Mutating a minibinder against a BsuPI domain-containing protein

The target was the intracellular proteinase inhibitor BsuPI domain-containing protein.

Target sequence: MKKKFIIILFCLILSGCSPKFDQTESGIMDDITFELISKNINLNTRVEYNIKLTNNSDYTIIQNNVLFGFINDPEEHGETTNPFRVLATGNRLNIKPGESVELSVSFSPTFYKEFTESEVRIANIYIVGYVDRLKEENRFEFTTSLALQ

Starting minibinder sequence: GIDLKNKTLEEIEKEIQKLVKENPNGEIVLGGKILKLEPNMVATIQNDEDEVLTLYVDTPEKPIPAYQIVVDKEDQEILVDKLGKVQ

Backbone model:
Amino acid sequence: MKKKFIIILFCLILSGCSPKFDQTESGIMDDITFELISKNINLNTRVEYNIKLTNNSDYTIIQNNVLFGFINDPEEHGETTNPFRVLATGNRLNIKPGESVELSVSFSPTFYKEFTESEVRIANIYIVGYVDRLKEENRFEFTTSLALQ
Amino acid sequence: GIDLKNKTLEEIEKEIQKLVKENPNGEIVLGGKILKLEPNMVATIQNDEDEVLTLYVDTPEKPIPAYQIVVDKEDQEILVDKLGKVQ
């Protein structure tokens, strides 16, 4: 048993293989963060939030999409509601470690009025993207919350 | 599939747009994924900052695209993400 383990470990080292990206082991879900920069709620024109995405990971985020929604109380909106309602704009490719990007989320007042005061206090944010290379094995996705007050 | 080797990103874009338009209740396969299409779906360029083509596929009235298609010509990859029903 010891000789087989030593040989296997030695082969991995000699091959010089870079470890494949694993979303769960990488900790990337804790290292990509969001914060509210500003909000402009104009019920006659549009509702807009500006959100800062910060890449605190050791990876370059080559490409990503960010979806934004509110906390949905099923008693207010029915049993099944998609919590992600708007695709953020203003994103960019190649967000290097330590870099940030300011995202914009804009939607109609009609949509905003569908929510109660309590529901618009917290965003559900979903991100899907790729780190270091545009390959399926480098894909990550997760959901997090963002206080909007 | 789409020929990534001998076509420009503009040609690839137009081919994807044509596939979506011509299969309005069908299924297409891109990047090893099945895309289920609806009659009024279109593929539109979203943003392209360098050598990567990004297309969104959905109807104009929906605020979230059903799919994103990313084409990387250098690595000969098509990546497809389903956005519209993330739960």
């Amino acid at each position: 048993m010891k000789k087989k383990f030593i040989i296997i470990l030695f082969c991995l080292i000699l091959s010089g293989c870079s470890p494949k990206f694993d979303q769960t082991e990488s900790g990337i879900m804790d290292d990509i963060t969001f914060e509210l920069i500003s909000k402009n709620i104009n019920l006659n024109t549009r509702v807009e939030y500006n959100i800062k995405l910060t890449n605190n990971s050791d990876y370059t985020i080559i490409q990503n999409n960010v979806l934004f929604g509110f906390i949905n109380d099923p008693e207010e909106h029915g049993e099944t509601t998609n919590p992600f309602r708007v695709l953020a704009t203003g994103n960019r490719l190649n967000i290097k470690p330590g870099e940030s990007v300011e995202l914009s989320v804009s939607f109609s007042p009609t949509f905003y009025k569908e929510f109660t005061e309590s529901e618009v206090r917290i965003a559900n944010i979903y991100i899907v993207g790729y780190v270091d290379r545009l390959k399926e094995e480098n894909r990550f996705e997760f959901t997090t919350s963002l206080a909007l007050q | 599939g789409i020929d990534l080797k001998n076509k420009t990103l503009e040609e690839i874009e137009k081919e994807i747009q044509k596939l979506v338009k011509e299969n309005p209740n069908g299924e297409i396969v891109l990047g090893g994924k099945i895309l289920k299409l609806e009659p009024n779906m279109v593929a539109t360029i979203q943003n392209d900052e360098d050598e990567v083509l990004t297309l969104y596929v959905d109807t104009p009235e929906k605020p979230i695209p059903a799919y994103q298609i990313v084409v990387d010509k250098e690595d000969q990859e098509i990546l497809v993400d389903k956005l519209g029903k993330v739960q």

All structures and binding outcomes here were computed predictions, untested by experiment.

Trial 1. Phenylalanine in place of Leu79, on the binder's sixth strand, reduced predicted binding relative to the starting design. The leucine had nestled against target residues Tyr130, Leu134, Lys135 and Glu136, and the phenylalanine kept all but Glu136. Both side chains are hydrophobic, so the difficulty was probably shape, with a rigid, flat ring fitting less well than a branched chain. The starting sequence remained the working design.

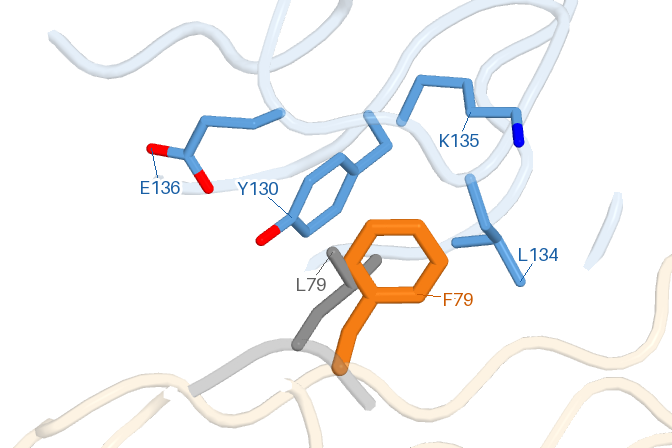
Phenylalanine (orange) in place of binder Leu79 (gray), with target Tyr130, Leu134, Lys135 and Glu136 (blue). These views use one predicted model apiece and draw its polar contacts as dashes; the text counts only contacts that most of the models share.

Trial 2. Glutamate in place of Gly84, in a binder loop, was predicted to be highly deleterious. The glycine had only grazed target Asn82, yet the mutant could not be placed reliably on the target. So faint a contact did not explain the loss. Glycine allows backbone turns and close approaches that other residues resist, and the loop may have needed that freedom.

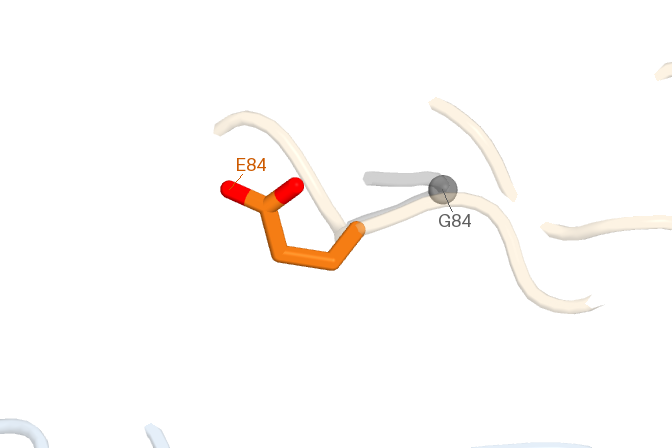
Glutamate in place of binder Gly84, with the variant laid onto the earlier design's pose.

Trial 3. Serine in place of Leu83, in the same loop, was predicted to destabilize the complex severely. The leucine had lightly brushed target Asn65, Leu67 and Val128, and with serine no trustworthy binding arrangement emerged. Even a loosely seated leucine may have sheltered nonpolar surface on the target's strands, which a small, polar serine would leave exposed.

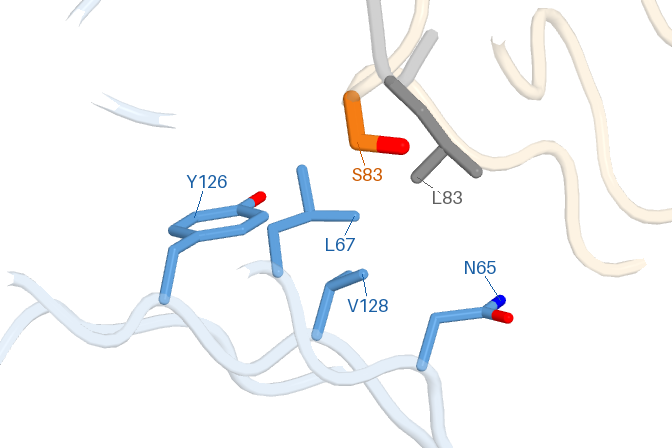
Serine in place of binder Leu83, laid onto the earlier design's pose, with target Asn65, Leu67, Tyr126 and Val128.

Trial 4. With tryptophan in place of Val52, on the binder's fourth strand, predicted binding was reduced. The valine had rested against target Leu134. Tryptophan kept that contact and also reached target Ile62 and Leu93, so the contacts alone did not account for the result. The bulky ring may have been awkward to accommodate, since touching more of a surface need not mean fitting it better.

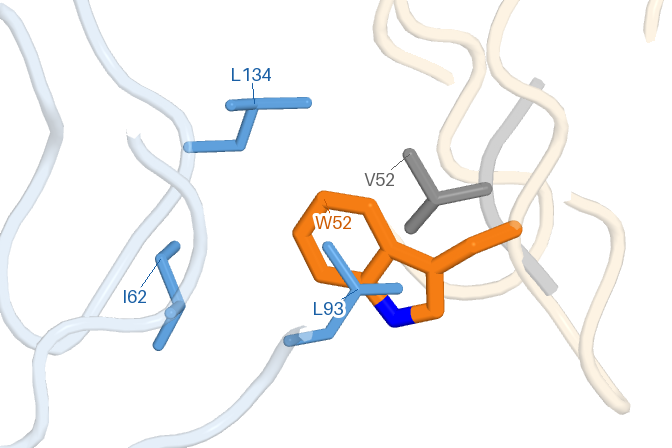
Tryptophan in place of binder Val52, with target Ile62, Leu93 and Leu134.

Trial 5. Arginine in place of Val70, on the binder's fifth strand, was predicted to be damaging. Where valine had met only Leu134 of the target, arginine also lay against Gln63 and Tyr130. The hydrogen bond to target Gln63 passed from binder Gln68 to binder Thr54, and binder Val86 lost its contact with target Tyr126. A plausible cost was that the arginine's charge was partly removed from water without an acidic partner to compensate.

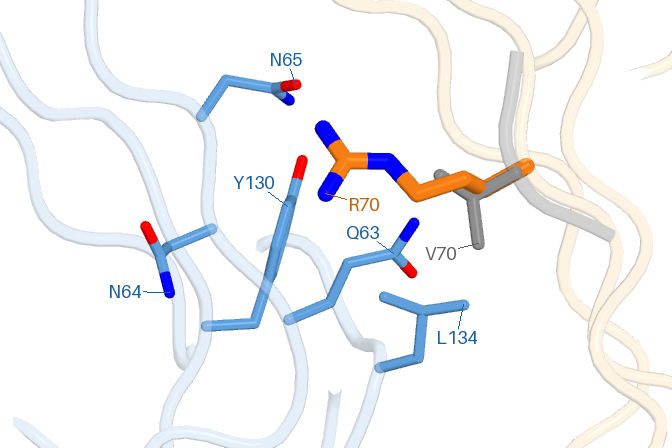
Arginine in place of binder Val70, with target Gln63, Asn64, Asn65, Tyr130 and Leu134.

Trial 6. Phenylalanine in place of Pro63, in the loop between the binder's fourth and fifth strands, greatly reduced predicted binding. The proline had made only glancing contact with target Arg85, Val86 and Leu87, and the mutant's position on the target was too uncertain to interpret. Proline restricts the backbone, so it may have held the loop in a shape that presented its neighbors to the target. The working design was still the starting sequence.

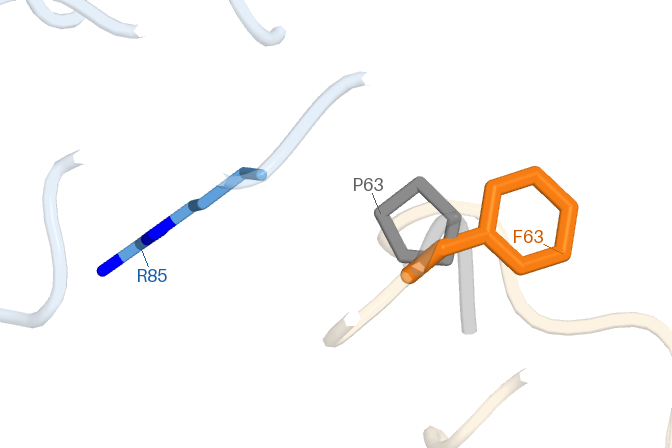
Phenylalanine in place of binder Pro63, with target Arg85.

Trial 7. Isoleucine in place of Val70, on the binder's fifth strand, improved predicted binding. Longer than valine by a single carbon, it kept the contact with target Leu134 and extended to Gln63 and Tyr130, although binder Val86 parted from target Tyr126. Arginine had reached the same residues with the opposite outcome, which suggested that this space was best filled by a compact, uncharged side chain. Ile70 was carried into the working design.

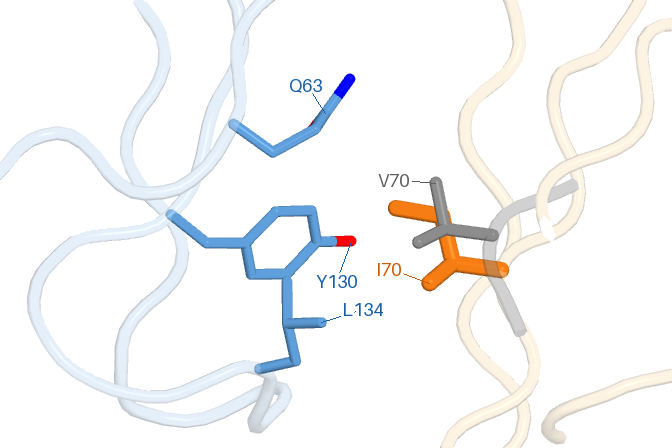
Isoleucine in place of binder Val70, with target Gln63, Tyr130 and Leu134.

Trial 8. Threonine in place of Ile64, beside Pro63 in the binder loop, was predicted to be roughly neutral. The isoleucine had lain against target Leu67, Arg85 and Val86, whereas the smaller threonine retained only Leu67. The extra nonpolar contact apparently contributed little. The mutation was not adopted here, and the working design kept Ile64.

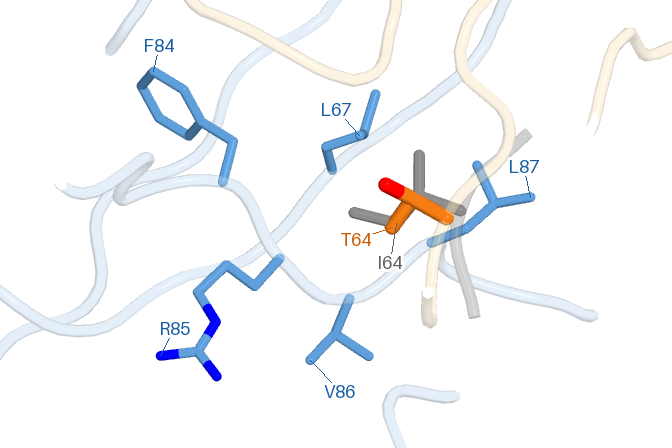
Threonine in place of binder Ile64, with target Leu67, Phe84, Arg85, Val86 and Leu87.

Trial 9. Phenylalanine in place of Leu79, now in a binder carrying Ile70, was predicted to be strongly deleterious. This time the ring stayed against target Leu134, Lys135 and Glu136 but lost Tyr130. Binder Asp81 also stopped packing against that tyrosine, and the salt bridge from binder Lys33 to target Glu136 broke. A new contact between binder Glu49 and target Leu93 did not compensate. In both backgrounds phenylalanine gave up part of the patch that leucine covered, supporting the idea of a shape mismatch.

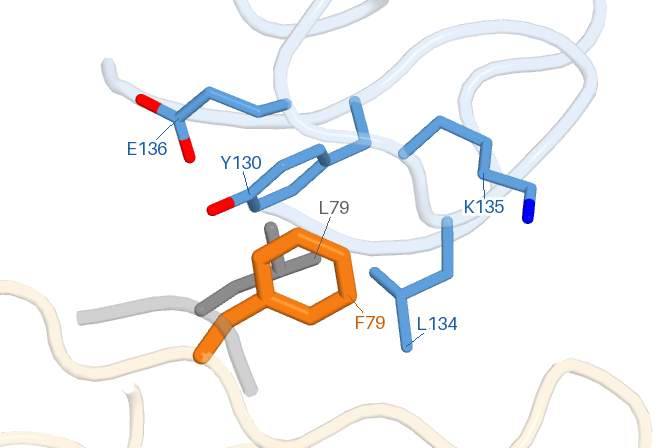
Phenylalanine in place of binder Leu79, with target Tyr130, Leu134, Lys135 and Glu136.

Trial 10. Isoleucine in place of Tyr56, on the binder's fourth strand, was predicted to stabilize the complex. It preserved the contact with target Leu87 but gave up the tyrosine's hydrogen bond to target Asn65, which bonded to binder Gln46 instead. Binder Asp81 settled against target Val128 and Arg139, while binder Ile64 drew away from target Leu67 and Val86. The smaller aliphatic side chain probably suited Leu87 and let the binder reseat itself without leaving Asn65 unpaired. Ile56 joined Ile70 in the working design.

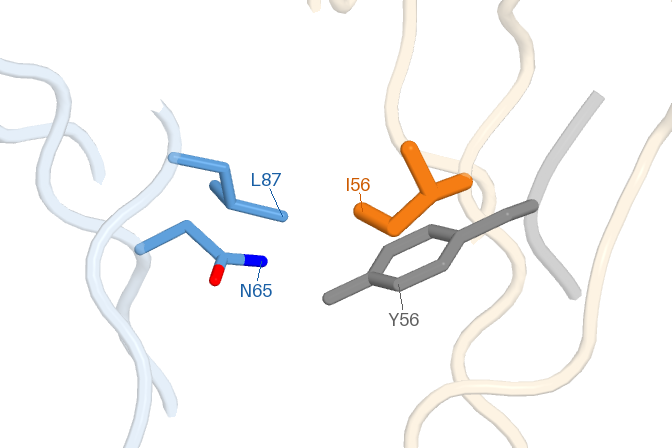
Isoleucine in place of binder Tyr56, with target Asn65 and Leu87.

Trial 11. With aspartate in place of Lys85, in the loop near the binder's C-terminus, predicted binding was sharply reduced. The lysine had lain against target Glu141 and formed a salt bridge with it, despite the nearby positive charge of target Arg139. Aspartate found no lasting partner. Packing was also lost between binder Asp81 and target Val128 and Arg139, and between binder Leu83 and target Leu67. Reversing the charge near Glu141 may have contributed, though the wider losses suggested that the whole loop had been disturbed.

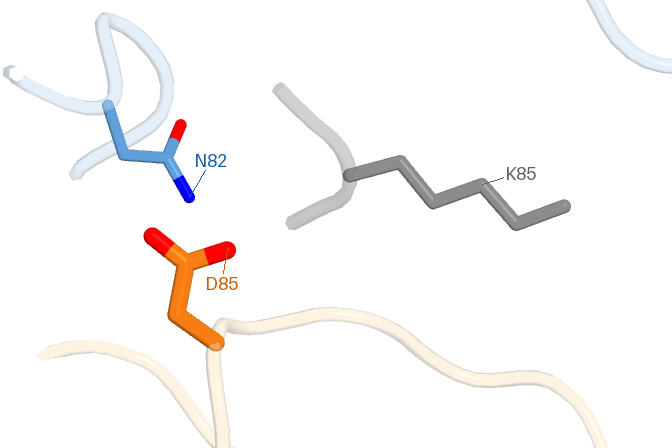
Aspartate in place of binder Lys85, with the old binder laid onto the new pose and target Asn82 drawn.

Trial 12. Threonine in place of Ile64, this time in a binder carrying both Ile56 and Ile70, was predicted to be beneficial. In this background the isoleucine had merely skimmed target Asn82. Threonine, which carries a hydroxyl group, packed against target Arg85 and hydrogen-bonded to its backbone. Next door, binder Pro63 came to rest on target Phe84 and Phe111, although binder Lys33 now sat near the like-charged target Arg139. The contrast with trial 8 suggested that Ile56 had repositioned the loop, leaving little packing to lose and a backbone partner within reach. Thr64 entered the working design.

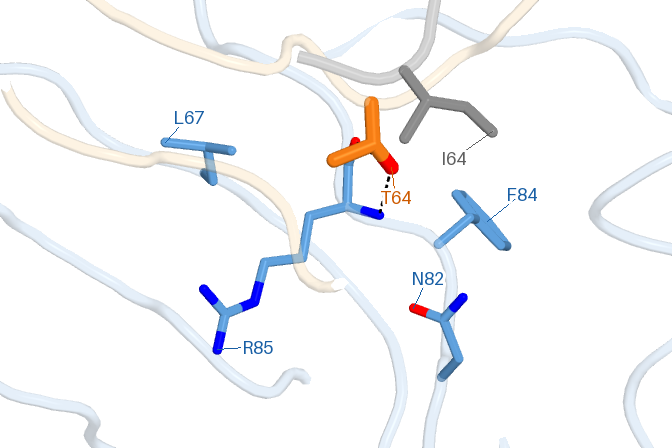
Threonine in place of binder Ile64, with target Leu67, Asn82, Phe84 and Arg85.

Trial 13. Methionine in place of the binder's loop residue Lys85 was predicted to be very damaging. By now the lysine had only marginal contact with target Thr81 and Asn82, and methionine made no consistent contact at all. Farther away, binder Pro63 lost target Phe84 and binder Pro65 lost target Leu67. The Glu141 salt bridge was absent from this working design, so it could not explain why both replacements fared badly. Lysine may have supported the loop's shape or the overall charge balance, but its own contacts left the question open.

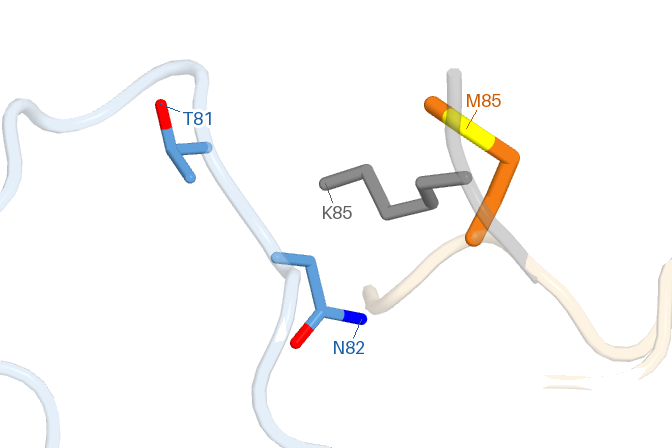
Methionine in place of binder Lys85, with target Thr81 and Asn82.

Trial 14. Leucine in place of Gln46, on the binder's third strand, was predicted to destabilize the complex. The mutation traded a hydrogen bond to target Asn65 for nonpolar contact with target Leu87. Binder Lys33 moved clear of target Arg139, but binder Leu79 lost touch with target Glu136. Gln46 had taken over the bond to Asn65 when Tyr56 was replaced, and that polar pairing seemed to be worth more than extra hydrophobic contact.

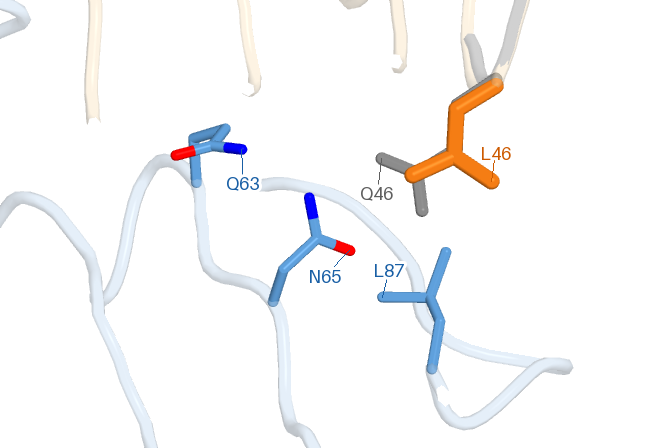
Leucine in place of binder Gln46, with target Gln63, Asn65 and Leu87.

Trial 15. Glutamate in place of Leu79, on the binder's sixth strand, reduced predicted binding drastically. Leucine had spanned target Tyr130, Leu134, Lys135 and Glu136, whereas the mutant gave no dependable model of the complex. A carboxylate would probably be costly to bury against Tyr130 and Leu134, and Glu136 could repel it despite the neighboring Lys135. Together with the phenylalanine trials, this implied a site sensitive to both polarity and shape.

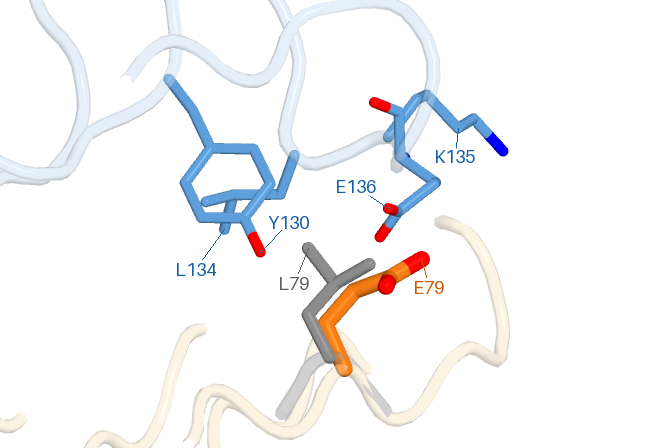
Glutamate in place of binder Leu79, with target Tyr130, Leu134, Lys135 and Glu136.

Trial 16. Leucine in place of Asp81, farther along the same binder strand, was predicted to be severely deleterious. The aspartate had packed against target Val128 and Tyr130, hydrogen-bonded to that tyrosine and formed a salt bridge with target Arg139. Leucine touched Val128 and Arg139 but could supply neither polar interaction, which was the likeliest cause of the decline. Binder Pro65 also lost contact with target Leu67, as did binder Leu79 with target Lys135. The working design kept Asp81.

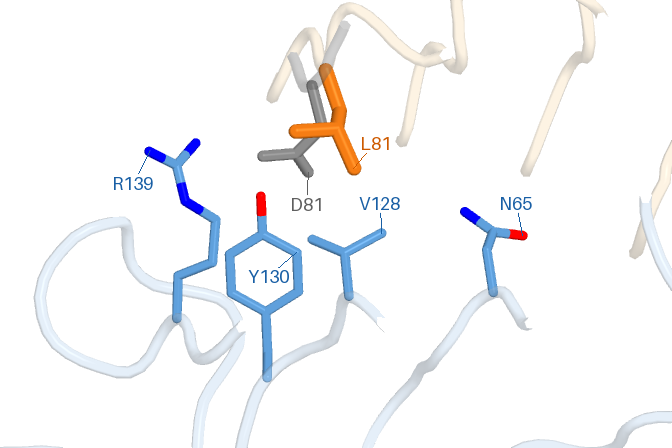
Leucine in place of binder Asp81, with target Asn65, Val128, Tyr130 and Arg139.

The best design overall was the working design from trial 12, with isoleucine in place of Tyr56, threonine in place of Ile64 and isoleucine in place of Val70. Its predicted binding was greatly improved over the start, and its interface was modelled with confidence.

Final minibinder sequence: GIDLKNKTLEEIEKEIQKLVKENPNGEIVLGGKILKLEPNMVATIQNDEDEVLTLIVDTPEKPTPAYQIIVDKEDQEILVDKLGKVQ

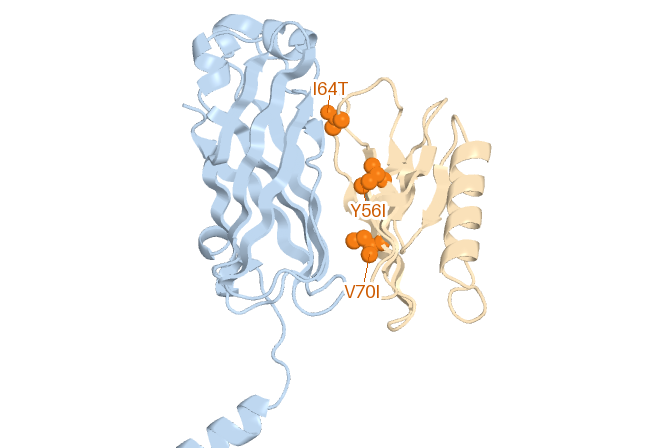
The final complex, with the target in pale blue, the binder in pale orange and the side chains that differ from the start as orange spheres.

Against this target, the predictions favored modestly sized aliphatic side chains on the binder's strands. Binder Val52, Ile70 and Leu79 gathered around target Leu134, with Ile70 and Leu79 also meeting target Tyr130, while binder Ile56 covered target Leu87. The binder's loops added nonpolar contact through Pro63, against target Phe84 and Phe111, and through Pro65 and Leu83, against target Leu67.

The predictions also favored polar side chains where the target offered a specific partner. The clearest cases were binder Asp81 with target Tyr130 and Arg139, binder Gln46 with target Asn65 and, once Ile56 was present, binder Thr64 with the backbone of target Arg85. Binder Gln68 hydrogen-bonded to target Gln63 and Asn65, and binder Lys33 and Glu77 formed salt bridges with target Glu136 and Lys135 respectively, though no trial mutated these positions.

In the binder, the predictions disfavored aromatic bulk at positions 52, 63 and 79, arginine at 70 or glutamate at 79 within the hydrophobic cluster, and leucine at the hydrogen-bonding positions 46 and 81. They also favored leaving binder Leu83, Gly84 and Lys85 alone, since every mutation tried there greatly reduced predicted binding, even when the original residue had little direct contact with the target.